# A nanobody against the putative mRNA interferase YoeB

Target, putative mRNA interferase YoeB: MSQKTKLQNKKAATENAQVSFTTIGWEDFEHWRASDTKIHAEICRLIGECMRTPFEGLGKPEPLKGDLSGYWSRRITKEHRFVYYFSAGMLTVIACRYHY

Starting nanobody, numbered sequentially like the target: EVQLVESGGGLVQTGDSLRLSCAASGSKSTITIAAWFRQAPGKQRELVARVFGSKDPYYADFAKVRFTISRDTAKQTVYLQMSSLRPEDTAVYYCAVTPKILEYWGQGTQVTVSS

Here is the predicted structure of the unmutated complex.
């Protein structure tokens, strides 16, 4: 198996809907699942949107700056932001509670 | 790789104060997200406080008045100042930091508050 084929297999596997959470992101996600099904559902919608179009679409996605450079943000509500990182077909949920 | 060393826990009495420290080493990255969590016996882990970049910190309701999270970026250290401690604050306290997509946790420091 060539090195190019191995790289392509990694890209294909990555493009097959990989979502991960930091522990902080997971604690936020579980908080919403237990406390507010409407906000939890909105976060799930944003996850799906990120997988389809990581830097455009729902929630007014914007790149963060300064110390937060490399992250992106989408609005969940007025008070809460969905902060994420997307690279190589993998979405990482950094935080989804409170405002930065 | 970042290594976290937690300290400052111990046995104290109701009404006492403690300052927990979480020193990050082996990293060239600025701490972007820092948080303290706690877990009491038989309970789920819960957020105590966190700071996101250089913005104002967030506190859980039980911590808003009594606890303060802070950072010393020169020392790469995160603190949790706890005052007016109560028996229900008894827990293992963990720090977590996220300099990028990698997340690092300390091993926890026990805080026990006697009646």
């Amino acid at each position: 198996m060539s090195q190019k084929t191995k790289l392509q297999n990694k890209k294909a596997a990555t493009e097959n809907a990989q979502v991960s959470f930091t522990t902080i992101g997971w604690e936020d996600f579980e908080h919403w699942r237990a406390s507010d099904t409407k906000i939890h559902a909105e976060i799930c919608r944003l996850i799906g949107e990120c997988m389809r179009t990581p830097f455009e679409g729902l929630g007014k996605p914007e790149p963060l700056k300064g110390d937060l450079s490399g992250y992106w943000s989408r609005r969940i509500t007025k008070e809460h932001r969905f902060v994420y990182y997307f690279s190589a077909g993998m979405l990482t949920v950094i935080a989804c509670r409170y405002h930065y | 790789e970042v290594q976290l060393v937690e300290s400052g826990g111990g046995l104290v009495q109701t009404g006492d104060s403690l300052r927990l420290s979480c020193a990050a080493s082996g990293s060239k990255s600025t701490i972007t997200i820092a948080a303290w969590f706690r877990q009491a016996p038989g309970k789920q882990r819960e957020l105590v406080a966190r700071v996101f970049g250089s913005k104002d910190p967030y506190y859980a309701d039980f911590a808003k008045v009594r606890f303060t999270i802070s950072r010393d970026t020169a020392k790469q250290t995160v603190y949790l100042q706890m005052s007016s401690l109560r028996p229900e604050d008894t827990a293992v306290y963990y720090c977590a930091v996220t300099p990028k997509i990698l997340e690092y946790w300390g091993q926890g420091t026990q805080v026990t508050v006697s009646s």

All structures and binding outcomes here are computed, and none come from measurement.

## CDR2 and the contacts around it

The first mutant combines I33Y, R50I and S54W. In the starting binder, our reference for comparison, CDR1's I33 rests on target I24, and CDR2's S54 grazes target D67. R50, also in CDR2, forms a salt bridge with target D28, hydrogen-bonds to the backbone of R97 and lies against Y98. The mutant shows reduced predicted binding, and no reliable complex emerges. Isoleucine cannot make arginine's polar contacts, though the added aromatic bulk could also be responsible.

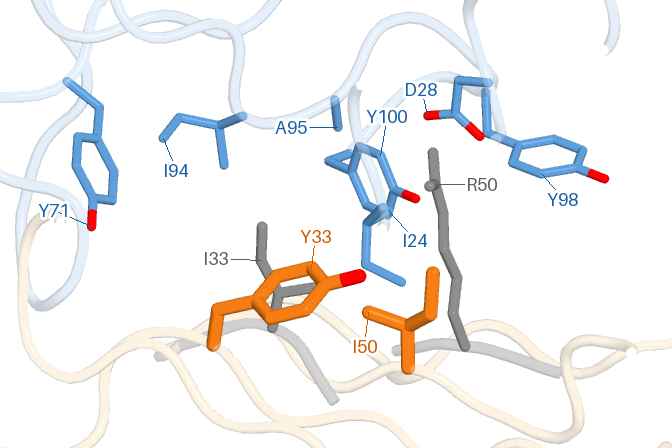
R50I and I33Y near target I24, D28 and Y98, with old side chains gray, new ones orange and target residues blue. These views use one predicted model apiece and draw its polar contacts as dashes; some don't hold up in repeat predictions, and the text doesn't count them.

Next come T32H, R50L and Y58I. Besides R50, they replace T32 in CDR1, which touches target L68, and Y58 in CDR2, which touches target Y98. In silico, these mutations should lower affinity. The binder's placement becomes uncertain, perhaps because leucine leaves target D28 without its charged partner.

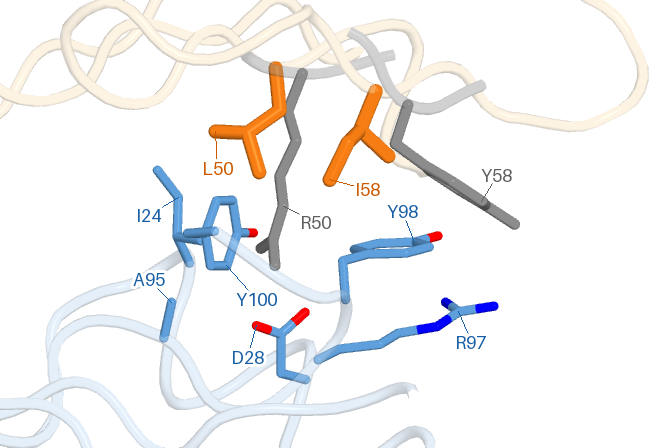
R50L and Y58I near target D28, R97 and Y98.

A35D, R50K and K100L alter all three CDRs. Binder A35 sits against target I24, R50 pairs with D28, and K100 hydrogen-bonds to the backbone of target S69 and, through its own backbone, to Y71. This mutant is expected to fall short of the reference and has no dependable pose. Lysine keeps the charge but lacks arginine's broad hydrogen-bonding group, and aspartate may be unwelcome beside the hydrophobic I24.

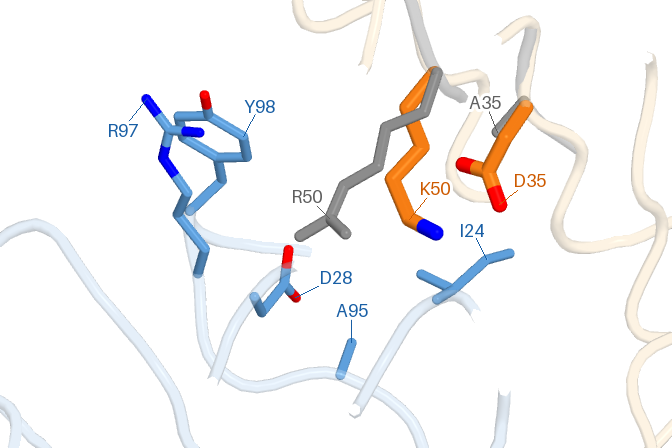
R50K and A35D, overlaid on the reference pose, near target I24 and D28.

I101P changes a single CDR3 residue, one that leans on target Y85. It has essentially no effect on predicted binding, so I101 stays. Proline only brushes Y85, and the hydrogen bond from binder K100 to target Y71 is among the contacts lost. Meanwhile, binder S54 gains a backbone hydrogen bond to target D67, and binder T98 reaches target I94. These gains may offset the losses.

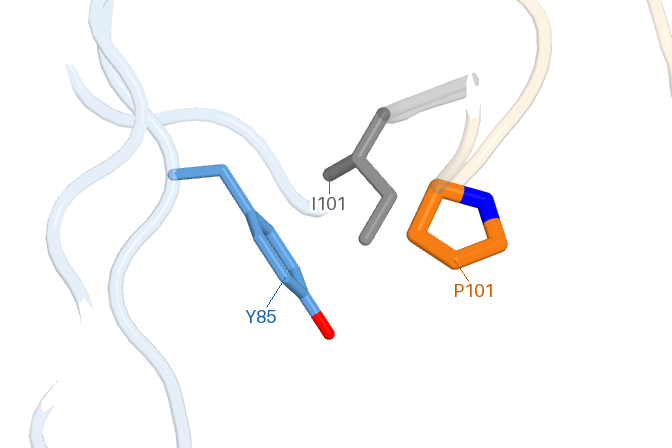
I101P beside target Y85.

R50N, F52Y and G53A all lie in CDR2. Near the salt-bridging R50, F52 nestles among target L68, V83, A95 and Y100, while G53 skims L68. The mutant shows weaker modelled binding and cannot be placed with confidence. Asparagine is short and uncharged, and tyrosine brings a hydroxyl to a largely nonpolar patch; either could be costly.

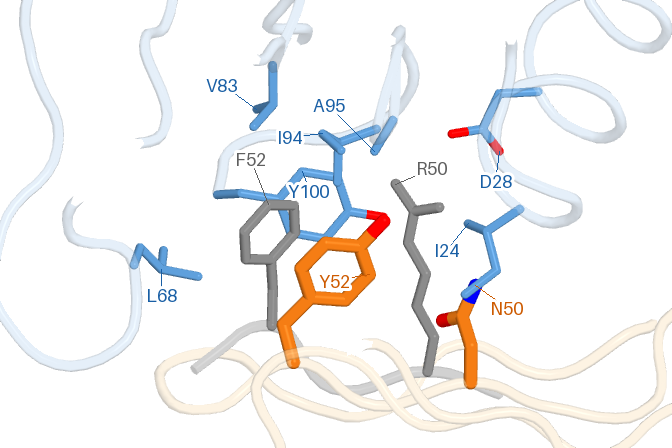
F52Y and R50N near target D28, L68, V83 and A95.

F52W enlarges the ring on that patch, while Y58E replaces the tyrosine touching target Y98. In silico, the pair should leave affinity about the same, and neither is kept. W52 retains phenylalanine's partners and adds target I94. E58 still touches Y98, although binder R50 no longer does. In this combination, at least, a larger ring at 52 fits and position 58 need not be aromatic.

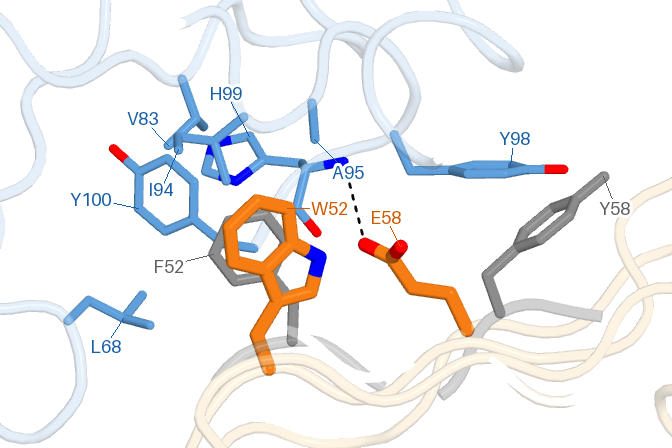
F52W and Y58E near target L68, I94, Y98 and Y100.

I33D, F52V and I101L change the binder's hydrophobic contacts with target I24, the L68 patch and Y85, respectively. Given these mutations, the binder is expected to trail the reference. With no trustworthy pose to inspect, the cause is open, but a carboxylate facing I24 is a plausible liability, and valine may reach too little of the patch.

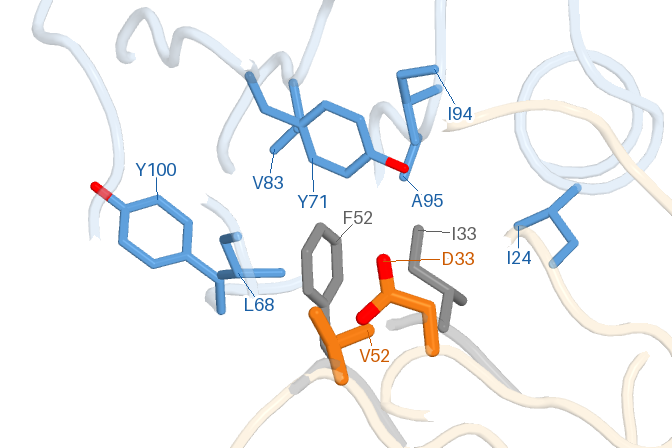
F52V and I33D, overlaid on the reference pose, near target I24, L68 and V83.

R50Y, F52A and K100F replace the binder's salt bridge to D28, its ring on the L68 patch and its lysine near target S69 and Y71. Introduced together, they impair predicted binding and leave the complex unresolved. Losing polar and hydrophobic contacts at once may be too much.

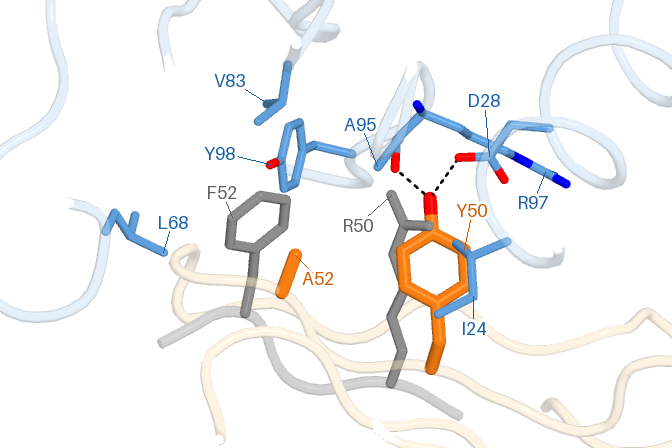
R50Y and F52A near target D28, L68 and A95.

R50Q changes the partner of target D28 again, now with A96D at a CDR3 position that only grazes target I24. The mutant shows reduced predicted binding and no convincing docking arrangement. Glutamine can hydrogen-bond but cannot form a salt bridge, and the new aspartate adds charge near a hydrophobic residue.

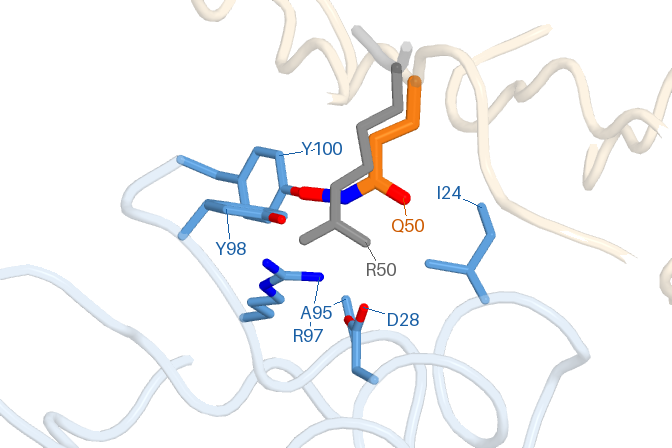
R50Q near target I24, D28 and R97.

R50I returns, paired with G53Y at the glycine that skims target L68. In silico, this should lower affinity, and again the pose is uncertain. Every R50 replacement so far has coincided with that result, which suggests that the arginine anchors the binder. Each came with other mutations, however, so its role is not isolated.

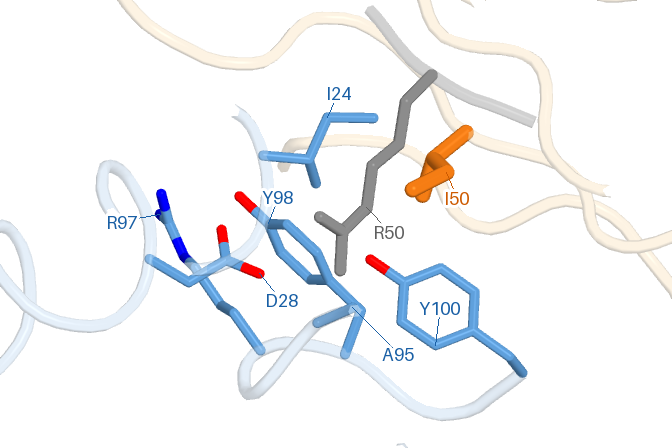
R50I near target D28, R97 and Y98.

I33D, G53V and Y58W replace the binder residues next to target I24, L68 and Y98, respectively. The mutant is expected to bind less well than the reference and has no reliable placement, even though R50 is intact. Aspartate at 33 is again suspect, and valine may not suit the space or backbone shape that glycine allows.

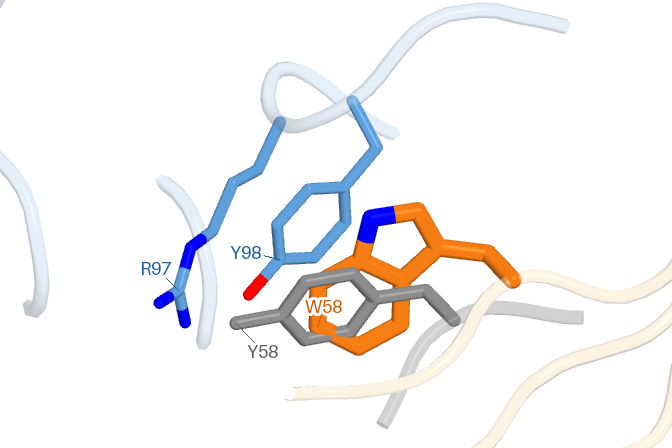
Y58W beside target R97 and Y98.

## The CDR2 tip and target L68

F52L alone swaps the ring among target L68, V83, A95 and Y100 for a smaller, branched side chain. It improves predicted binding, and this mutant becomes the reference. L52 itself makes only light contact with L68 and A95. Elsewhere, binder I33 gains target Y71, F37 shifts from target I24 to T23, and R50 trades Y98 for I24, while K100 loses its bond to target S69. The benefit may come from how the whole binder settles, since position 52 now touches less.

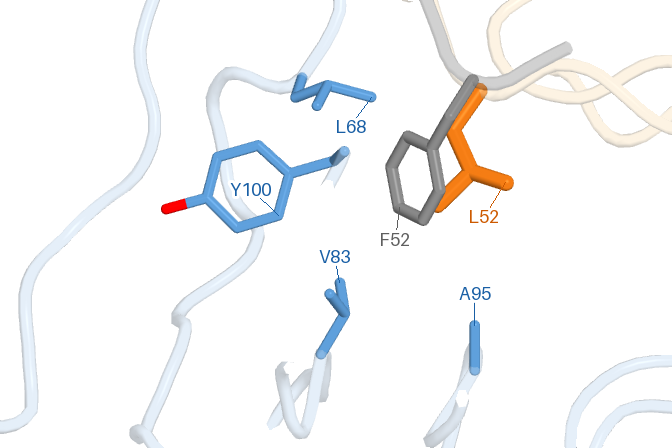
F52L among target L68, V83, A95 and Y100.

The next mutant adds G53W, D56M and T98V. Binder G53 grazes target D67 and L68, D56 has no lasting target contact, and T98 in CDR3 brushes target Y71. It shows greatly reduced predicted binding, with no credible pose. Tryptophan in place of glycine could crowd the target or distort the loop, though the other mutations may contribute.

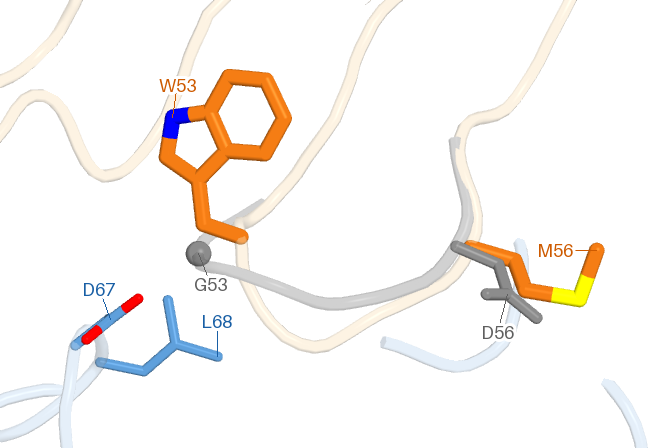
G53W and D56M, overlaid on the reference pose, with target D67 and L68.

S54G, K55G and D56M rework the tip of CDR2. Here S54 hydrogen-bonds through its backbone to target D67, K55 lies against target Y100, and D56 makes no persistent contact. In silico, they should raise affinity, and all three enter the reference. G54 keeps the backbone bond, which needs no side chain, while G55 and M56 only brush Y100. The contacts do not explain the gain, though glycines might let the turn relax.

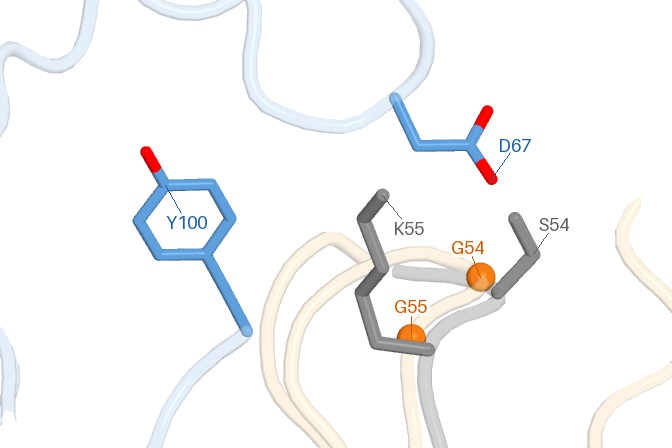
S54G and K55G near target D67 and Y100.

L52M replaces the leucine, which now rests on target L68, with a longer, unbranched side chain. This mutant is expected to fall short of the reference. Methionine keeps L68 and reaches target V83 and Y100, and binder I33 and E103 gain contacts with target I24, while F37 loses T23. Methionine's flexibility may carry a cost, but as with phenylalanine, touching more of this patch does not mean better predicted binding.

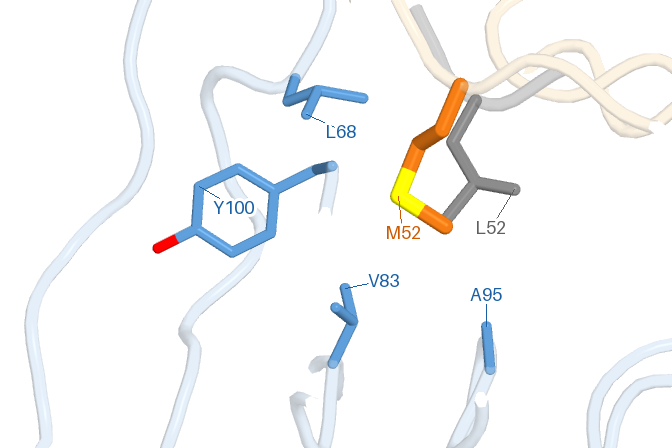
L52M among target L68, V83, A95 and Y100.

## Position 58 and CDR3

Y58L and E103D act on separate parts of the site. Binder Y58 touches and hydrogen-bonds to target Y98, while E103 in CDR3 lies against target T23 and hydrogen-bonds to its side chain and backbone. Together, the mutations greatly improve predicted binding, and both join the reference. L58 gives up the hydrogen bond but contacts both R97 and Y98. D103 keeps the T23 bonds and also touches target T22, as binder T98 now does. The shorter acid may draw CDR3 closer, but neither mutation can be credited alone.

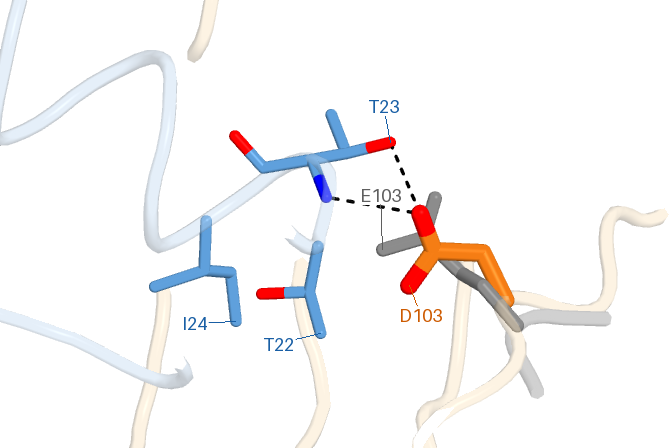
E103D beside target T22, T23 and I24.

L58Y restores the tyrosine, alongside P99T and I101P in CDR3. In the reference, L58 touches target R97 and Y98, P99 grazes Y71, and I101 rests on Y85 and T92. The mutant shows much weaker modelled binding. Y58 regains its hydrogen bond to Y98 but loses R97, T99 has no steady contact, and P101 keeps only Y85. The CDR1 contacts also rearrange. Since I101P was neutral in the starting binder, the reversion or the shifted proline pattern may be responsible. Keeping D103 is not enough to prevent the drop.

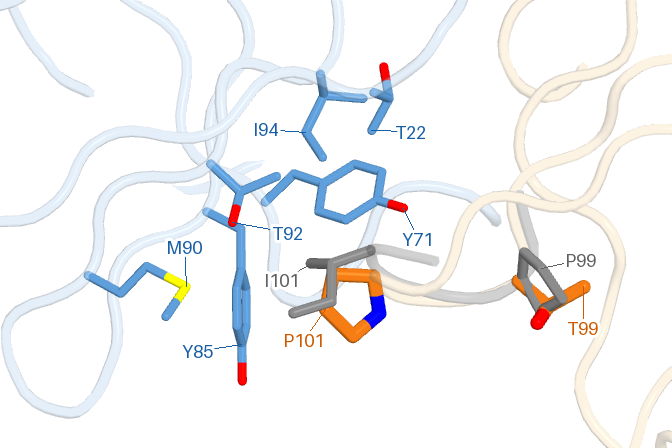
I101P and P99T near target Y71, Y85 and T92.

G53W accompanies two reversions, L58Y and D103E. They replace the binder's glycine near target L68, its leucine on R97 and Y98, and its aspartate on T22 and T23. In silico, this should sharply lower affinity, and no dependable complex forms. The reversions undo an earlier gain, but that older design still had a pose, which points to tryptophan at 53 as the likely cause of losing it.

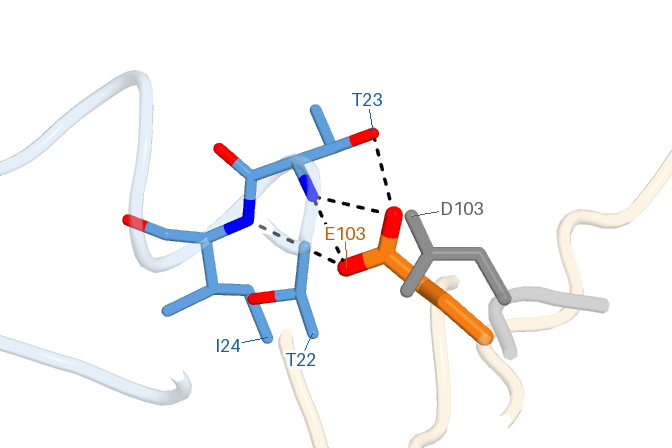
D103E beside target T22, T23 and I24.

## The interface as a whole

The best design carries F52L, S54G, K55G, D56M, Y58L and E103D. It is predicted to bind far better than the starting nanobody, with a confidently modelled interface.

Its sequence is: EVQLVESGGGLVQTGDSLRLSCAASGSKSTITIAAWFRQAPGKQRELVARVLGGGMPLYADFAKVRFTISRDTAKQTVYLQMSSLRPEDTAVYYCAVTPKILDYWGQGTQVTVSS

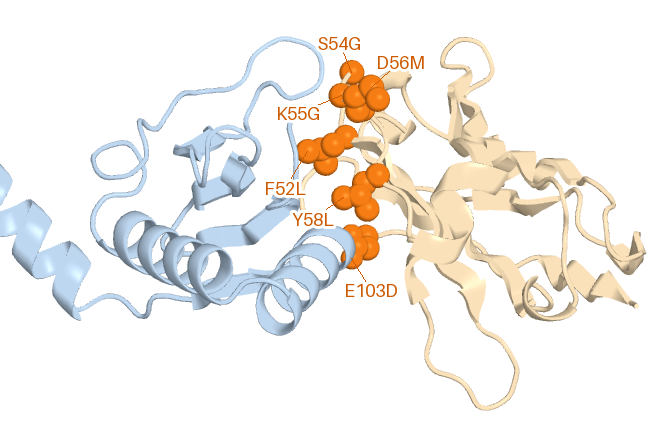
The final complex, with the target pale blue, the binder pale orange and side chains that differ from the start as orange spheres.

The predictions favor a binder with polar anchors set among hydrophobic contacts. Arginine at 50 pairs with target D28 and bonds to the R97 backbone, while a short acid at 103 engages target T22 and T23. Leucine at 52 suits the patch around target L68 and A95 better than phenylalanine or methionine. Leucine at 58, favored in combination with D103, covers target R97 and Y98. Binder I33 and A35 offer nonpolar surfaces to target L68, Y71 and I24, K100 and I101 meet target Y85, and framework F37 and W105 support target T23. The CDR2 tip does well with glycines at 53 through 55, followed by methionine.

The predictions argue against replacing R50, adding a side chain at 53, or placing aspartate at 33, 35 or 96 near target I24, although these warnings all rest on combined mutations. They also give no reason to enlarge a side chain simply to touch more of the target.